# Varying a nanobody against an FeS cluster biogenesis protein

The target was an FeS cluster biogenesis domain-containing protein from Alphaproteobacteria.

Target sequence: MDKNIEITSNAQAHIAQVLKIDKARYFRITVLGGGCAGFQYKFDFDNSRNKDDIIIKSEKIEVIIDEISLNLIKGSKIDYVNELIGSSFKITNPQASSSCGCGTSFSI

Starting nanobody, numbered sequentially rather than by an antibody scheme: QLQLVESGGGLVQAGGSLRLSCTASGSTWLMGWFRQGPGKEREFVAVIMVSSGAMYYVDSVKGRFTISRDNAKNTLYLQMNSLKSEDTAVYYCAAREESYSNVLYWGKGTRVTVSS

Predicted starting complex, target first:
């Protein structure tokens, strides 16, 4: 029984900073079709919700996500990491059977 | 306003099969099935990405249910085999109209009852 998604303290802190700078209220996560593995993540900073959005409240931020996208990433951990060539989100999805690129595309 | 119409529900004996259909009034990017059993919250069943054909199923139906789509008819199918009493639910079709839309459209549902 997978619950919600986990967003690490590092990721929450970064997202909260961007929300403040952009004067946005919500971090939106969407799973799109496409990419090298068949699904891809999309992140947006948004001021409004759709009627059927699911709201996930964490310590520092509010996340909005449609119900299909939530089920495709349920149980995932989202981190924000510093790497040699820059900082980026890192997504670990236990339901993914493969991933490619910088981790922005996955298959199940 | 995308409209989704489900059909194919009914009463079936445990171990039996049913095929559900969902016809969309317009183009869809992503289509899927959810279900709500008696006294339960709505739960995800399966999804197909129209453009890529990528599919995902909840674990409880893997190997028993098959999602598919007829592009010419704008129709989504759910073939349900080896039905169990716990599959009893109202089954809902859901879809996104465009690739960048995060808005879901829902059908009215079709009832499936699996008798033991």

All structures and binding changes were computed by a model, not measured.

## Round 1: R96I

The binder's R96 formed a salt bridge with target D66 and hydrogen-bonded to S69 and the V31 backbone. Judged against the start, the R96I variant's predicted hold was neither firmer nor looser, so the start was retained. Isoleucine rested against D66, and nonpolar packing may have offset the lost bonds.

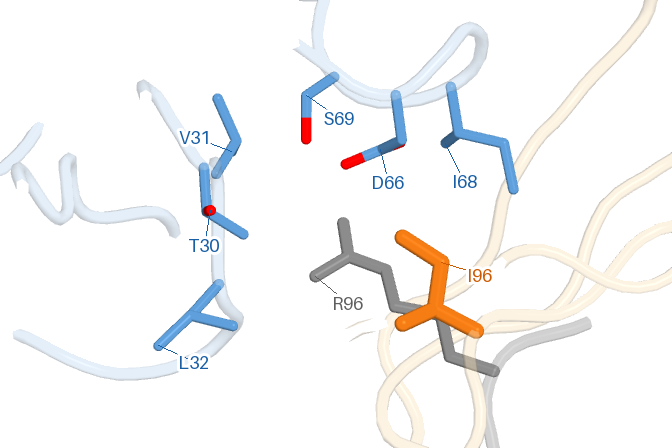
R96I, with the old side chain gray, the new one orange, and target residues including V31, D66 and S69 blue. Only one of the repeated predictions is pictured each time, with dashes for its possible hydrogen bonds; the text counts only contacts that most of the models share.

## Round 2: R96Q

Glutamine replaced the same arginine, the partner of target V31, D66 and S69. Predicted binding deteriorated, and the change was dropped. The variant could not be placed reliably. Perhaps a neutral amide supplied neither arginine's charge nor isoleucine's hydrophobic surface.

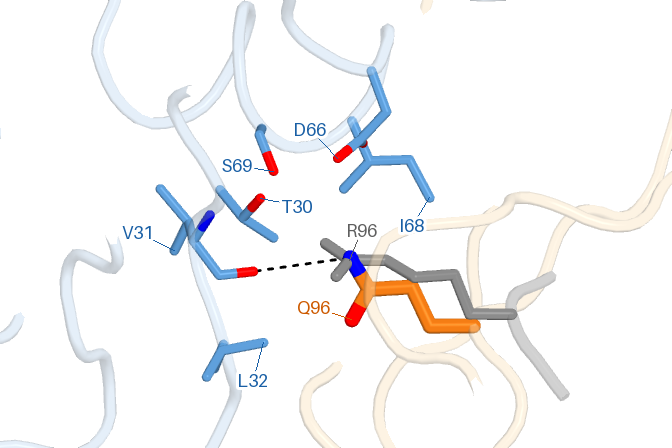
R96Q beside target V31, D66 and S69.

## Round 3: L30K, Y56F, V103T

Binder L30 touched target I68, and binder V103 touched target N50. Binder Y56 lay against target L72, Q95 and I108, hydrogen-bonding to Q95. Together, the changes conferred diminished predicted binding and were discarded. The modelled complex was uncertain, and no single change could be blamed.

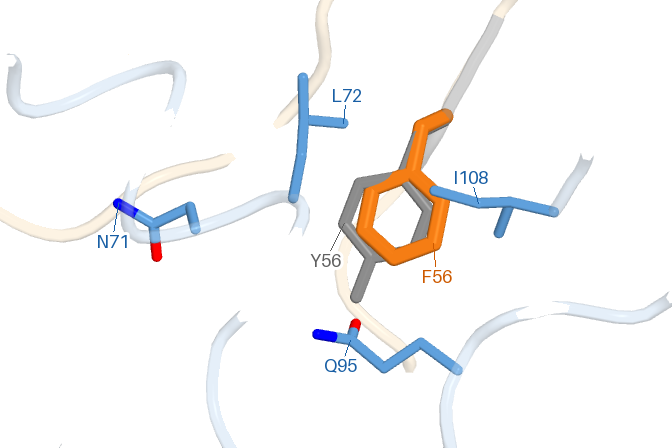
Y56F laid onto the earlier design's pose, near target L72, Q95 and I108.

## Round 4: R96N, V103S

Small polar residues replaced the arginine paired with target D66 and the valine beside target N50. They hurt predicted binding and were not kept. No dependable structure emerged. The result echoed R96Q, although V103S may have contributed.

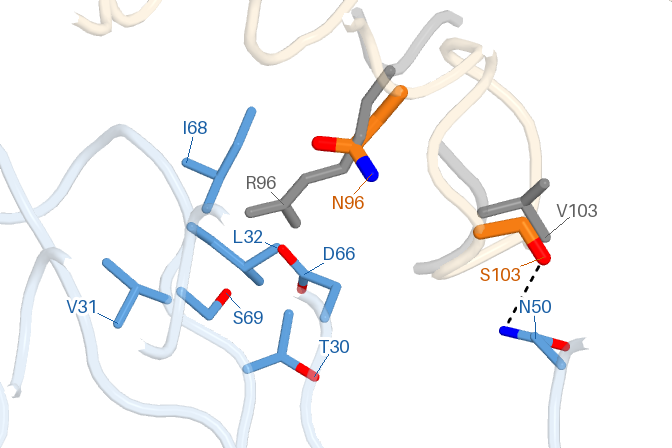
R96N and V103S near target N50, D66 and S69.

## Round 5: L104W

Binder L104 nestled against target D66, E67 and I68. With tryptophan there, the predicted hold was looser, so leucine stayed. The variant's placement was unclear, but the large ring may have crowded the start of the target helix.

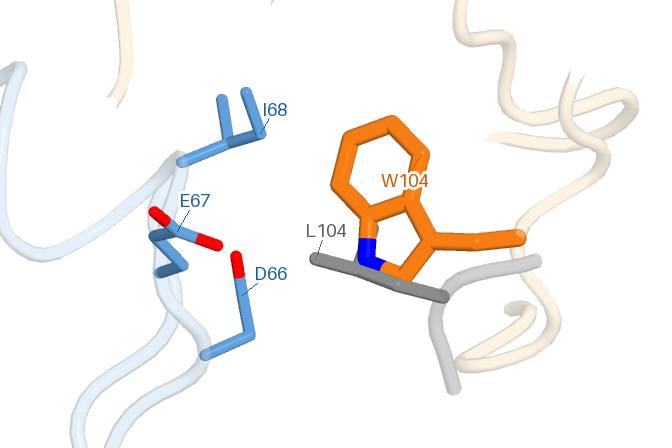
L104W beside target D66, E67 and I68.

## Round 6: M49G

Binder M49 pressed against target L32, G33 and F39. For M49G, predicted binding improved, making it the best design so far.

Glycine only grazed G33 and F39. However, binder L30 moved from target I68 onto those two residues, and binder S51 gained a hydrogen bond to the G33 backbone. Removing the side chain probably let neighboring residues settle closer to the target's glycine-rich loop.

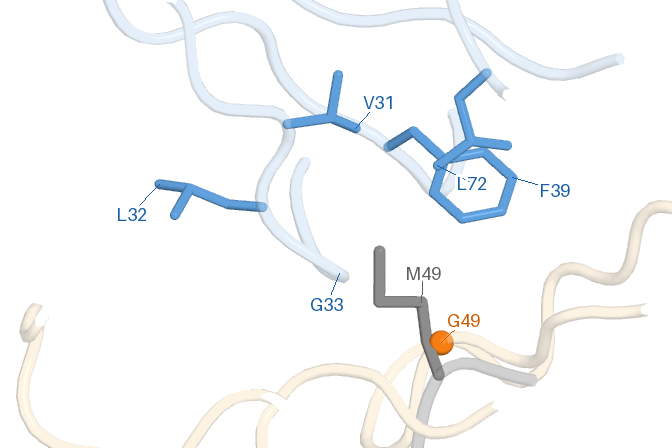
M49G near target L32, G33 and F39.

## Round 7: Y56V

Binder Y56 covered target L72 and I108 and hydrogen-bonded to Q95. Judged against the M49G design, Y56V conferred essentially no change in predicted binding and was not adopted. Valine lost Q95 but touched target F39, L72 and I108, suggesting that hydrophobic contact could do without the hydrogen bond.

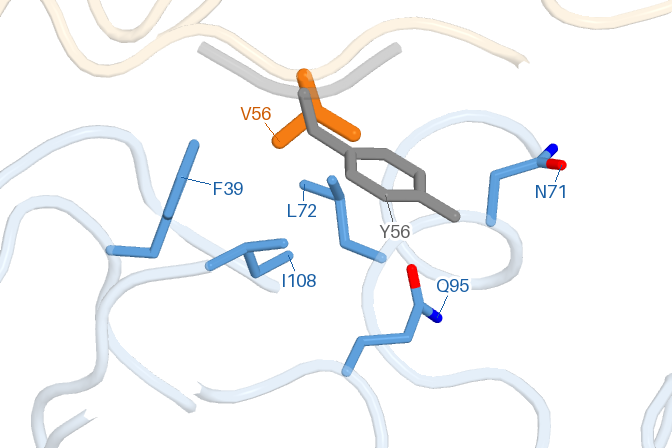
Y56V among target F39, L72, Q95 and I108.

## Round 8: S52R, A95V, Y100R

Binder S52 hydrogen-bonded to the target backbone at G33 and G38. Binder A95 had no consistent partner, and Y100 brushed target L32 and K42. The changes left predicted binding about the same and were set aside.

None of the new residues held a lasting target contact. New hydrogen bonds from binder S101 and W106 to target K42 and D52, respectively, may have balanced those lost at the loop.

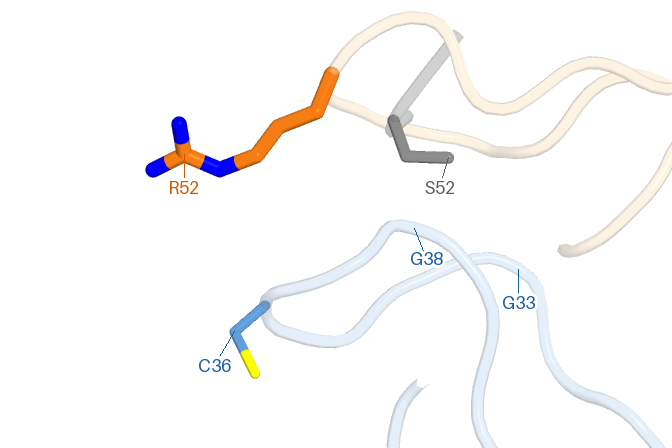
S52R near target G33, C36 and G38.

## Round 9: L30H, Y56W, A94M

Binder L30 met target G33 and F39, Y56 met target L72, Q95 and I108, and A94 just reached target I68. The variant's predicted hold was far looser, and it was rejected. Its structure was too uncertain to interpret, though added bulk at several interface positions was a plausible cause.

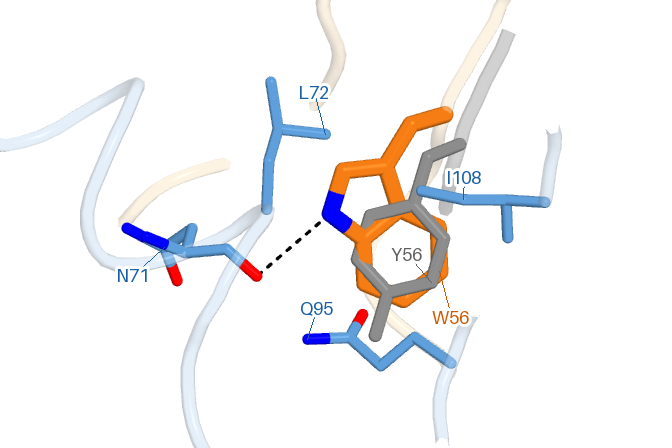
Y56W near target L72, Q95 and I108.

## Round 10: L30Y, N102R

Binder L30 still lay on target G33 and F39, while N102 touched target R28 and hydrogen-bonded to T30 and N50. With both replaced, predicted binding deteriorated, and neither change was kept.

Tyrosine bonded to the target's V31 backbone, and arginine formed salt bridges with target D44 and D46. But arginine also approached the like-charged R28, and binder S51 and S52 lost hydrogen bonds to the target loop. These costs may have outweighed the gains.

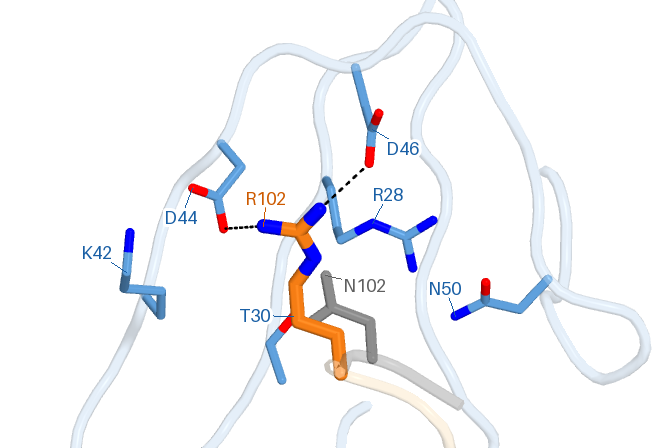
N102R among target R28, D44, D46 and N50.

## Round 11: W29L, V103R

Binder W29 leaned on target L32, and V103 on target N50. The pair of changes conferred improved predicted binding and joined M49G in the best design so far.

Leucine only skimmed target G33, arginine kept the N50 contact, and binder L30 regained target I68. Shedding the bulky ring may have helped its neighbor settle, but neither change was tested alone.

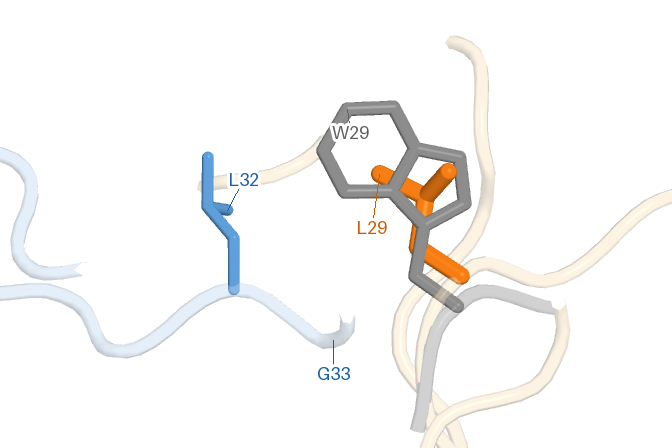
W29L beside target L32 and G33.

## Round 12: R96K

Binder R96 now touched target T30 as well as bonding to V31, D66 and S69. R96K made no real difference to predicted binding, so arginine stayed. Lysine preserved the salt bridge and hydrogen bonds, probably because it too offered a positive charge on a long, flexible chain.

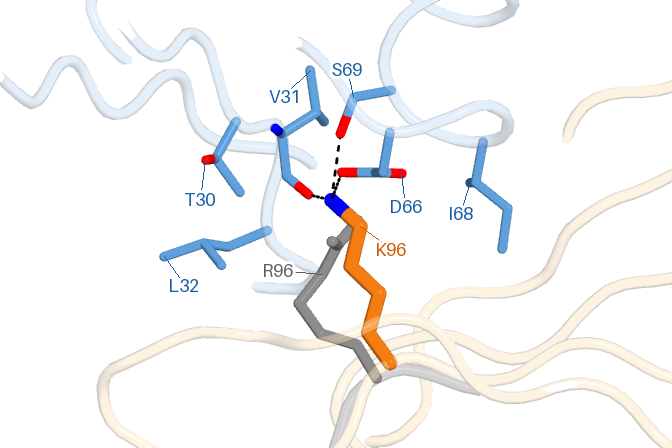
R96K near target T30, V31, D66 and S69.

## Round 13: R96W, N102W, L104R

Binder R96 paired with target D66, N102 contacted target R28 and N50, and L104 sat against target D66 and I68. Judged against the best design so far, the variant's predicted hold was far looser, and it was discarded. No trustworthy arrangement was found. Two large rings and a charge beside hydrophobic I68 may have been too much to accommodate.

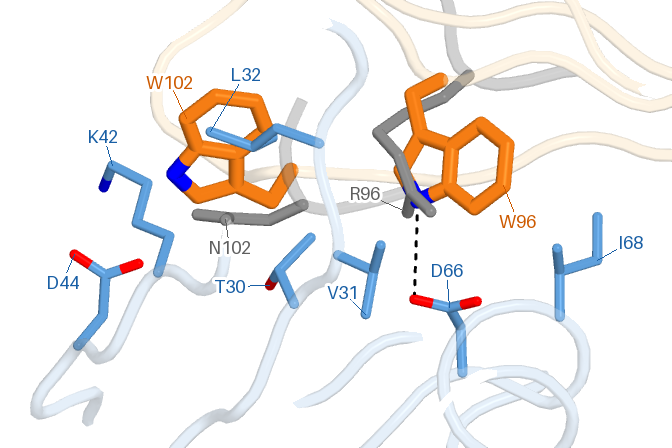
N102W and R96W near target T30, K42, D44 and D66.

## Round 14: L29V, A54L

Binder L29 lightly touched target G33, while A54 fitted against target G38 and F39. For this variant, predicted binding deteriorated, and both changes were dropped. Valine still grazed G33, leucine additionally reached target S107, and binder N102 lost its packing against target R28. These contacts did not clearly explain the decline.

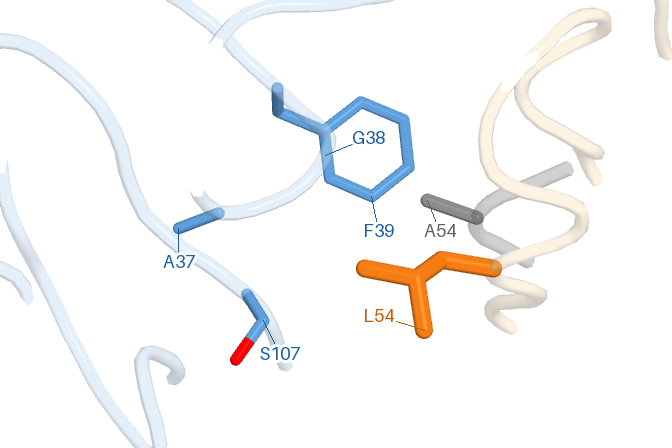
A54L near target G38, F39 and S107.

## Round 15: S52I

Binder S52 touched target G38 and hydrogen-bonded to its backbone. S52I conferred no appreciable change in predicted binding, so serine remained. Isoleucine lay against target A37 and G38, apparently trading a hydrogen bond for packing of similar value.

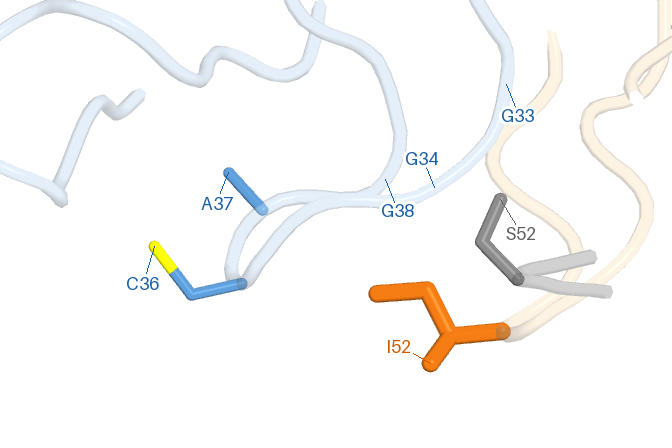
S52I beside target G33, A37 and G38.

## Round 16: R103D

This change reversed the charge of binder R103, which rested on target N50. It hurt predicted binding and was not kept. Aspartate retained the contact and even added a hydrogen bond to N50, so contacts did not explain the result. Repulsion from acidic target residues such as D52 was one possibility.

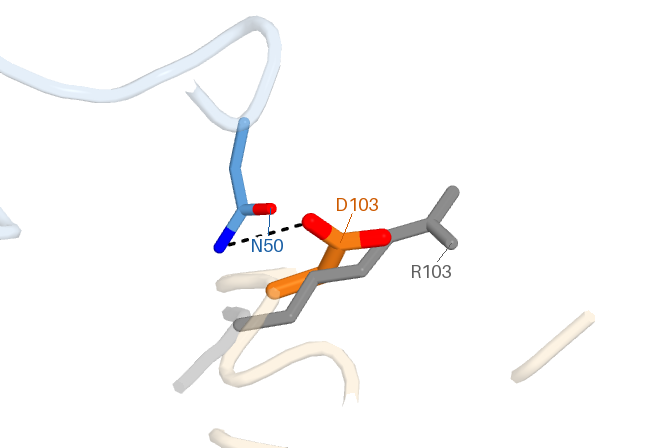
R103D beside target N50.

## Round 17: L29E, M55T, R96L

Binder L29 and M55 only brushed target G33 and F39, respectively, while R96 engaged target T30, V31, D66 and S69. The variant's predicted hold was far firmer, and it became the best design so far.

Glutamate lay along target L32 and hydrogen-bonded to the G33 backbone, as binder S52 now did too. Binder L30 gained target V31, threonine stayed at the fringe of F39, and the new leucine rested on D66 with no salt bridge. A closer fit to the glycine-rich loop may have driven the gain, but no single change could be credited.

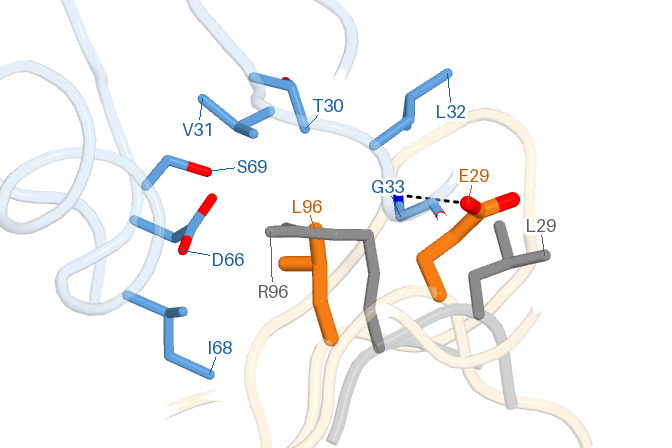
R96L and L29E near target L32, G33 and D66.

## Round 18: G49V, A54S, Y100P

Binder G49 scarcely met target G33 and F39, A54 sat against target G38 and F39, and the Y100 backbone hydrogen-bonded to target K42. With these changes, predicted binding deteriorated, and the variant was dropped.

Valine made fuller contact with G33 and F39, but serine and proline kept only glancing contacts. Binder E29 lost its bond to G33, and L30 lost target V31 and F39. Refilling position 49 may have pushed the loop away, though the other changes could also have mattered.

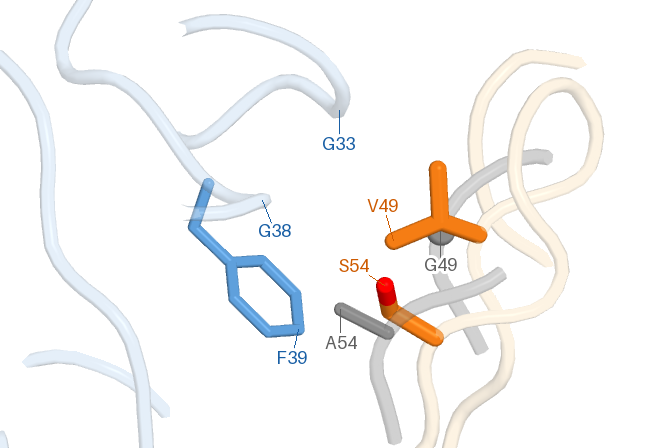
G49V and A54S near target G33, G38 and F39.

## Round 19: G49R

Binder G49, in faint contact with target G33 and F39, was now changed alone. G49R conferred greatly diminished predicted binding, so glycine stayed. The complex could not be modelled with confidence, but a long, charged side chain probably had no room there.

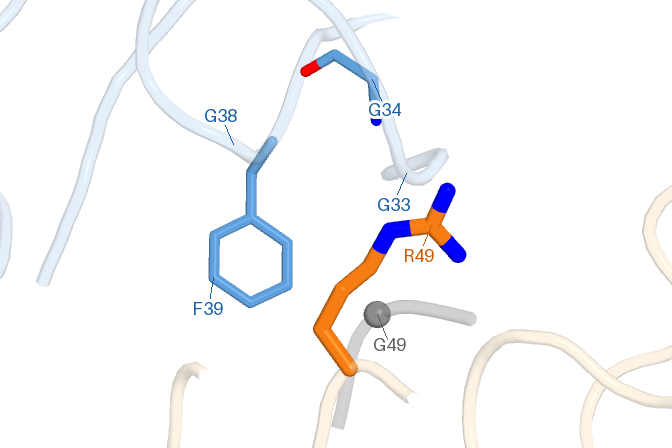
G49R near target G33, G34, G38 and F39.

## The best design and what the predictions favored

The round 17 variant was best overall: QLQLVESGGGLVQAGGSLRLSCTASGSTELMGWFRQGPGKEREFVAVIGVSSGATYYVDSVKGRFTISRDNAKNTLYLQMNSLKSEDTAVYYCAALEESYSNRLYWGKGTRVTVSS

It differed from the start by W29E, M49G, M55T, R96L and V103R. Its predicted binding was far better, and its interface was modelled confidently.

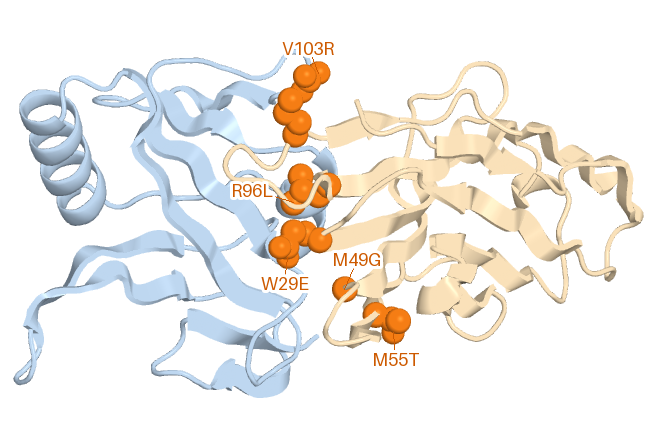
The final complex, with the target pale blue, the binder pale orange, and side chains differing from the start as orange spheres.

At the target's glycine-rich loop, the predictions favored close approach. Glycine at binder position 49 appeared to leave room for E29, S51 and S52 to hydrogen-bond to the target backbone, while binder L30 and a small A54 met target F39.

Around the target helix, they favored mostly hydrophobic side chains. Binder L30, F34, V47, A94 and L104 surrounded target I68, F44 met target N71, and Y56 covered target L72 and I108, where valine also served. Binder R42 added a salt bridge to target E67. Binder positions 34, 42, 44 and 47 were never varied.

Binder position 96 accepted either a positive or an aliphatic side chain, with leucine in the best design, whereas variants with amides there fared worse. At position 103, arginine outranked aspartate.

The predictions argued most directly against bulk at binder position 49 and tryptophan at 104. Replacing binder L30 or A54 also looked unfavorable, though only combinations tested this. Extra salt bridges or hydrogen bonds did not by themselves ensure better predicted binding.